The site on this DUF4926 domain-containing protein from Cyanophyceae posed a mixed chemical problem: an antibody had to cover nonpolar side chains while satisfying nearby carboxylates and backbone polar groups. All structures here were computed, so every effect on binding is a prediction rather than a measurement.

Target: MNDIKLHDIVALTENMKIPQFMTYKEIILPRGQVGTVVENYEQGKAFEVEFANKNGQTYALISLELEKLMLLHTD

Starting Fv: VH: QVQLVQSGAEVKKPGASVKVSCKGSGYTFTDFLMHWVRQAPGQRLEWIGEIDPEDGETKYNQKFKGRVTLTVDISASTAYMELSSLRSEDTAVYYCARNERQIPIAIWGQGTLVTVSS VL: DVVMTQSPLSLPVTPGEPASISCRSSQSLKYDGLNQSLNWYLQKPGQSPQLLIYGAFRRASGVPDRFSGSGSGTDFTLKISRVEAEDVGVYYCMQYYETPFTFGQGTKVEIK

Folding the sequences together gives this model.
């Protein structure tokens, strides 16, 4: 099955309550929100995922289990 | 290569003010929040507040409300913490500390001892 | 304010043995996913605190893998799998779920 790897583009499979980048205020990232894997750990079972706006400004940088992510393919 | 270098130790009398500086080097000063934390002898670490160097926005621990002011001088890559109406219980080592991406209070200055005595 | 409570407050250790430090918060520090707003620091004698663990379980850059963090919600643990002489000092947990950010009392680890 698809392995999620560093730098992959992924989408959330469900809504997530998480801390906003730098402000730490609780925000909700909706199901389907697209982010970029910037680190993996636990032998590919957990990831650090960056969510940035169209200007490249990070608004969330959060840790997620593999099951919370859907790998996006462009082929 | 990232360094936070603080000003030297201070001795103050009750009722005076102190202003501690924290110069950042080896990074883009405006990209990271700056926090201030103190440690009185034999006491736990205590968060004072934070400042965003980009726009000067601050958050303060309400315990220090009205006595602390955090500022920055972007051109000097320096943050300042001013504490007024000093009391003997304000005797502590004062630290600046910078975020590392999403991680608050990750990189620490060397500390500045402020002694308040009659 | 979120109250952080550490135990033990003093932890004499024998080099080569494991050590475990507990941190409890007065409210949950957990967000969705694996996001928990809890850091661990070590303040070695005469030094500034240094970050060891962030997000409850993530090792900071350069931190040896004998250090690990675990726990969820309100109960957190820092473990040192094999204590070395350089590990002596005071360990603090800190929550950053809400301001003011608050620290535990500290746990002094020393060689017995």

Numbering is sequential along each chain. The starting Fv served as the first lead.

## Mutant 1

Relative to the current lead, heavy-chain Q102D with light-chain L34F made the predicted interaction far weaker. Heavy-chain Q102 had touched target F21 and L61 and hydrogen-bonded to E48, while light-chain L34 had paired backbones with target S63. The mutant could not be placed reliably. An aspartate near target E48 or a bulky ring beside S63 might have been responsible.

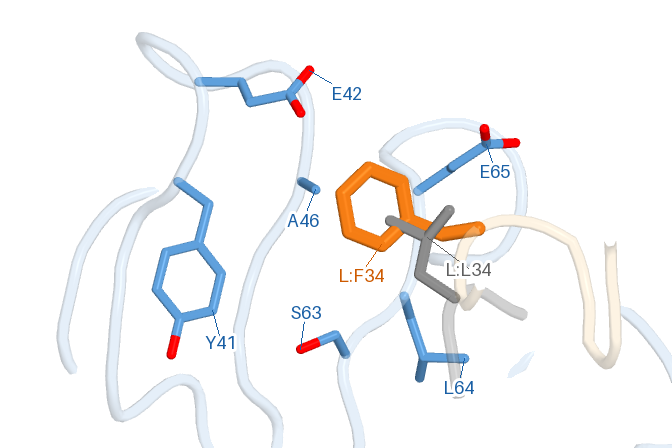
Light-chain L34F, with the old side chain gray, the new one orange, and target residues including S63, L64 and E65 blue. Throughout, dashed lines are the polar contacts of just the one model drawn; the text follows the consensus of the predictions, so the two can differ.

## Mutant 2

The computed read on light-chain Y31V with Y96W was a large loss in affinity. Light-chain Y31 had lain against target K17, I18, P19 and E26, and light-chain Y96 against target Y24. Valine may have been too small or tryptophan too large, but no dependable complex emerged to help decide.

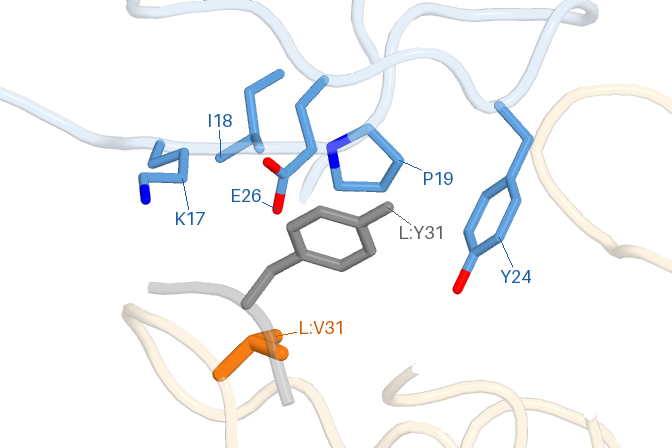
Light-chain Y31V beside target K17, I18, P19, Y24 and E26.

## Mutant 3

Introducing heavy-chain N99D gave tighter predicted binding, and this mutant became the current lead. Both side chains hydrogen-bonded to target Y24. Nearby, heavy-chain Q102 traded its hydrogen bond to target E48 for bonds to the Q20 and M22 backbone and contact with Y24, so the benefit may have been indirect.

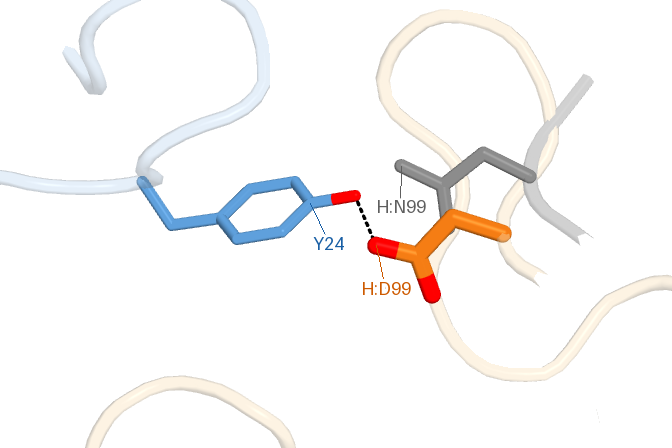
Heavy-chain N99D beside target Y24.

## Mutant 4

Light-chain R58K made the modelled interaction stronger and was kept. In the current lead, arginine had contacted and hydrogen-bonded to target Y41. Lysine still touched Y41 and added a salt bridge to target E48 and a hydrogen bond to S63. Arginine had made those same links in the starting Fv, so the compact amine perhaps simply fitted this version of the interface better.

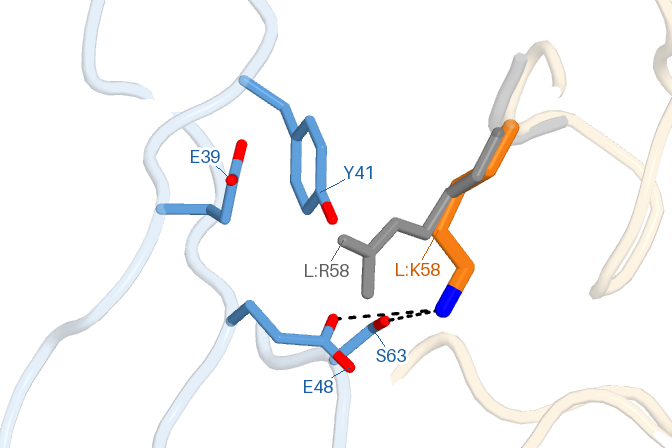
Light-chain R58K among target E39, Y41, E48 and S63.

## Mutant 5

The prediction for heavy-chain I103S with light-chain Y31F was a gain in affinity, and both were carried forward. Heavy-chain position 103 only grazed target Y24 before and after. Phenylalanine, lacking the hydroxyl, lost a hydrogen bond to the target Y24 backbone but still covered K17, I18, P19 and E26.

Elsewhere, light-chain N35 reached target P19, and heavy-chain Q102 regained its bond to target E48 while releasing F21 and M22. Heavy-chain D99 lost its bond to target Y24. Neither change could be credited alone.

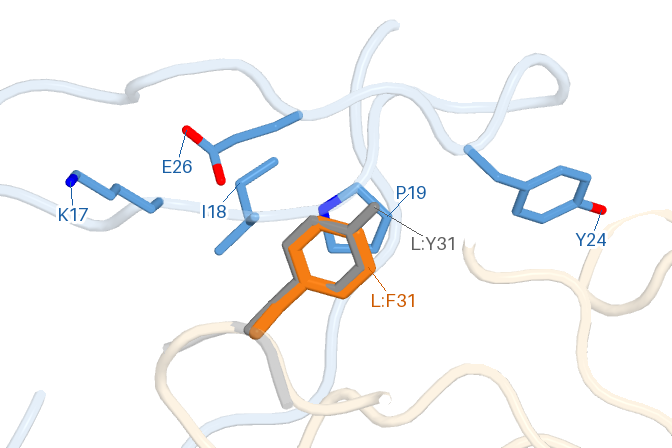
Light-chain Y31F beside target K17, I18, P19, Y24 and E26.

## Mutant 6

With heavy-chain L33Y and D99N introduced, predicted binding tightened, and the pair joined the current lead. Leucine had only brushed target M22, whereas tyrosine rested against both M22 and T23. The restored asparagine contacted target M22 and hydrogen-bonded to its backbone, where aspartate had made little contact. The heavy-chain S103 backbone also gained a bond to target Y24. Fuller coverage of this target loop plausibly helped, and the preference at heavy-chain position 99 may have depended on its neighbours.

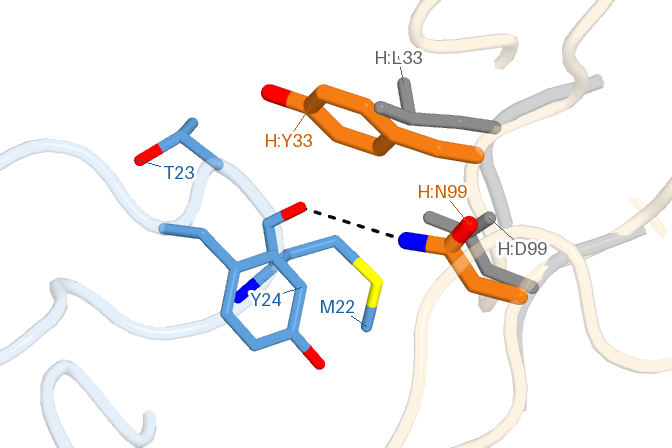
Heavy-chain L33Y and D99N beside target M22, T23 and Y24.

## Mutant 7

Relative to the current lead, light-chain G33R made the computed interaction much weaker. Glycine had scarcely met the target, while arginine formed salt bridges with target E42 and E65. However, neighbouring light-chain D32 lost its contact with target M16 and its hydrogen bonds to the K17 backbone. The new charge pairs apparently could not repay that loss.

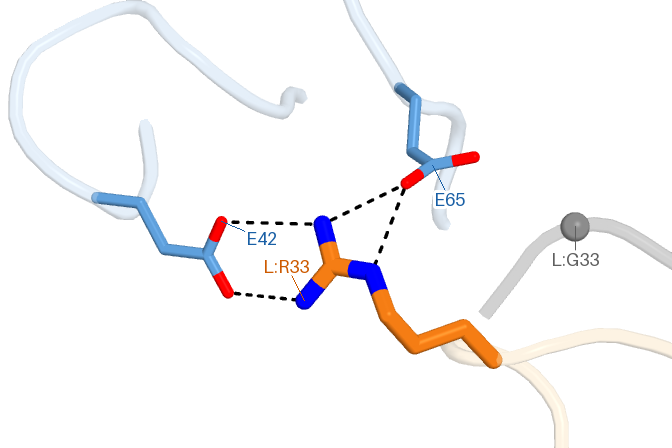
Light-chain G33R near target E42 and E65, with the old binder laid onto the new pose.

## Mutant 8

The modelled read on light-chain F31L was a large drop in affinity. Leucine touched target K17, I18, P19 and E26 just as phenylalanine had. Heavy-chain Y33 lost target M22, although heavy-chain E100 gained a backbone bond to target Y24 and light-chain L34 reached target L64. These contacts did not explain so large a drop; a flat ring may have covered the patch more closely.

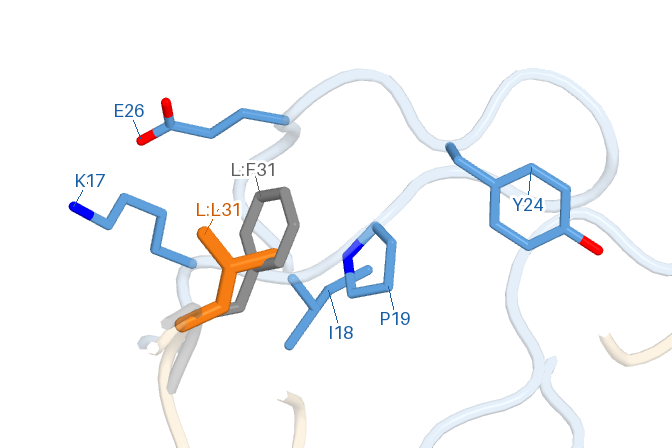
Light-chain F31L beside target K17, I18, P19, Y24 and E26.

## Mutant 9

Introducing heavy-chain S103H with light-chain D32G gave far looser predicted binding, and the binding geometry was uncertain. The serine had bonded to target Y24 through its backbone, and the aspartate had engaged target M16 and the K17 backbone. Glycine may have made the light-chain loop too flexible, though histidine could have contributed.

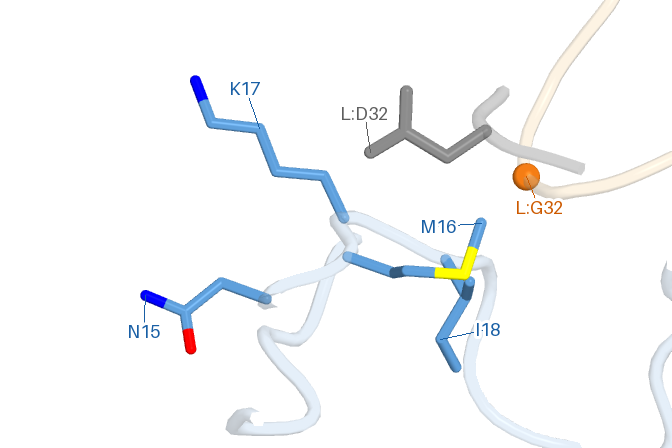
Light-chain D32G beside target N15, M16, K17 and I18.

## Mutant 10

Heavy-chain S103Y made the predicted interaction weaker than the current lead's. The backbone bond to target Y24 survived, but heavy-chain Y33 lost target T23 and heavy-chain N99 lost its hold on target M22. The larger side chain seemed to disturb its neighbours while adding no contact of its own.

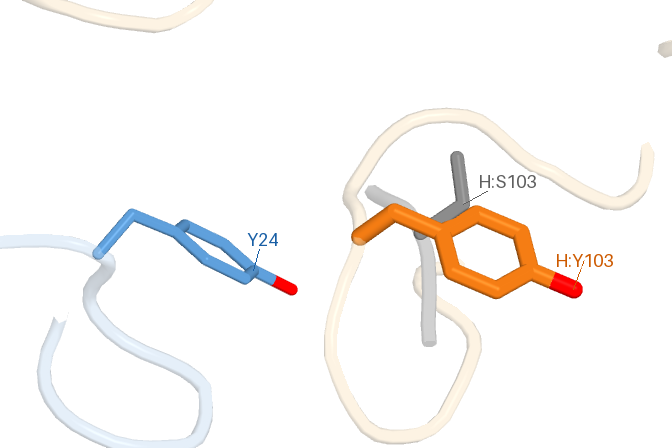
Heavy-chain S103Y beside target Y24.

## Mutant 11

For light-chain F31M with N35S, the expectation was a large loss in affinity. Methionine retained target I18 and P19 but not K17 or E26. Asparagine had contacted target P19, I62 and S63 and bonded to the S63 backbone, whereas the shorter serine hardly reached them. Heavy-chain Y33 and N99 also lost packing against target M22, and heavy-chain R101 its salt bridge to target E50, suggesting a wider shift.

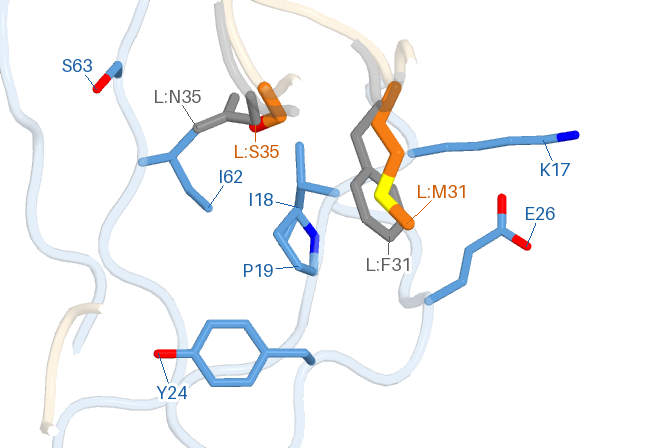
Light-chain F31M and N35S with target residues including I18, P19, I62 and S63.

## Mutant 12

When light-chain F31M and D32E were introduced, modelled binding became far looser. The original pair had covered target M16 through P19, and the mutant yielded no trustworthy arrangement. Glutamate preserved the charge, so its extra length, the missing ring, or both may have mattered.

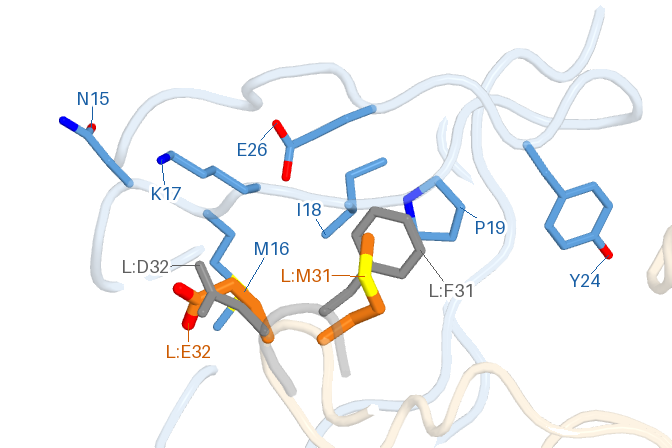
Light-chain F31M and D32E beside target N15 through P19, Y24 and E26.

## Mutant 13

Against the current lead, light-chain F31Y with D32T made the predicted interaction far weaker. With no reliable placement, the fate of the contacts along target M16 through P19 was unknown. Tyrosine had been accommodated in earlier leads, which cast suspicion on the branched, uncharged threonine, although that change was not tested alone.

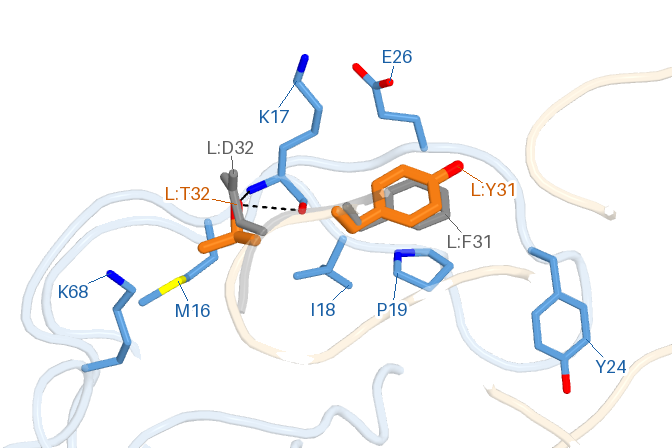
Light-chain F31Y and D32T beside target M16 through P19, Y24, E26 and K68.

## Mutant 14

The computed read on heavy-chain Q102H with light-chain L34I was a loss in affinity. Histidine kept glutamine's contact with target L61 but not with E48. Isoleucine preserved leucine's backbone bond to target S63 and its packing against S63 and E65. The missing E48 contact was a possible cause, but a cost from isoleucine's branching could not be excluded.

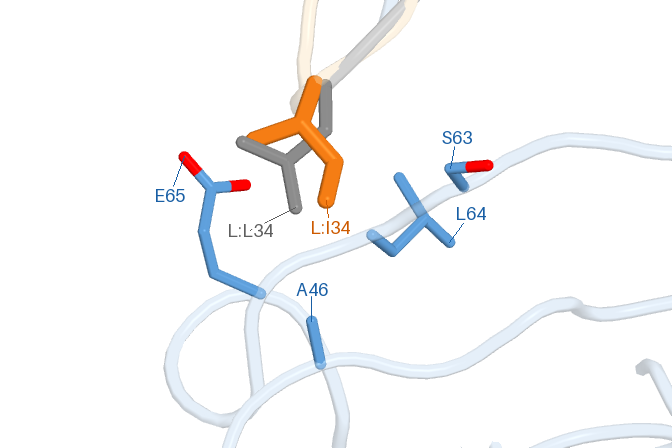
Light-chain L34I beside target A46, S63, L64 and E65.

## Mutant 15

Introducing light-chain G33N gave much looser predicted binding. Glycine had lightly brushed the target, and asparagine found no stable partner there. As with arginine, light-chain D32 lost its hold on target M16 and K17. The shared loss suggested that this loop needed glycine's small size or backbone freedom.

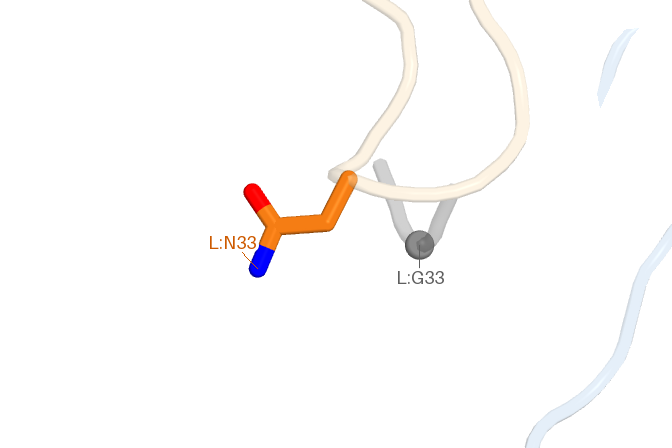
Light-chain G33N, with the old binder laid onto the new pose and no target residue close enough to draw.

## The resulting design

Mutant 6 was the best overall, with a confidently modelled interface and far better predicted binding than the starting Fv. It carried heavy-chain L33Y and I103S and light-chain Y31F and R58K, with heavy-chain position 99 back at asparagine.

Final Fv: VH: QVQLVQSGAEVKKPGASVKVSCKGSGYTFTDFYMHWVRQAPGQRLEWIGEIDPEDGETKYNQKFKGRVTLTVDISASTAYMELSSLRSEDTAVYYCARNERQSPIAIWGQGTLVTVSS VL: DVVMTQSPLSLPVTPGEPASISCRSSQSLKFDGLNQSLNWYLQKPGQSPQLLIYGAFKRASGVPDRFSGSGSGTDFTLKISRVEAEDVGVYYCMQYYETPFTFGQGTKVEIK

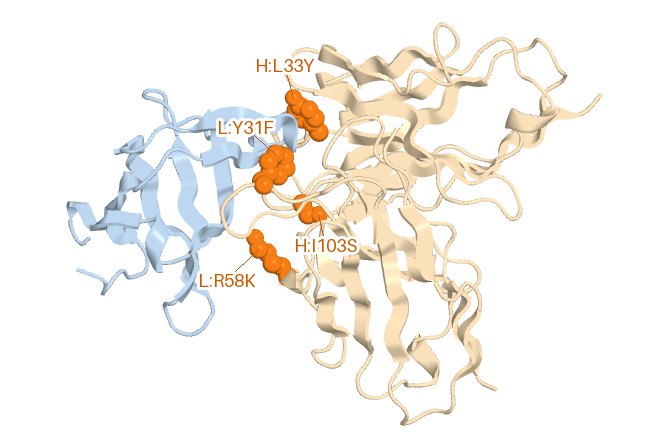
The whole final complex, with the target pale blue, the binder pale orange, and side chains that differ from the start as orange spheres.

On the light chain, the predictions favored an aromatic F31 over target K17, I18, P19 and E26, followed by D32 and G33 to maintain hydrogen bonding to the target K17 backbone. Nonpolar light-chain L34 and the amide-bearing N35 held the target strand at S63, while light-chain K58 supplied a positive charge for target E48.

On the heavy chain, they favored aromatic Y33 and polar N99 against target M22, a positive R101 opposite target E50, Q102 against target E48 and L61, and a small residue at position 103. Heavy-chain P104 and light-chain Y96 covered target Y24.

The predictions argued against losing the ring at light-chain position 31 or adding bulk at heavy-chain position 103, and every pair that replaced light-chain D32 fared poorly. They also disfavored a side chain at light-chain position 33, even one that made new salt bridges.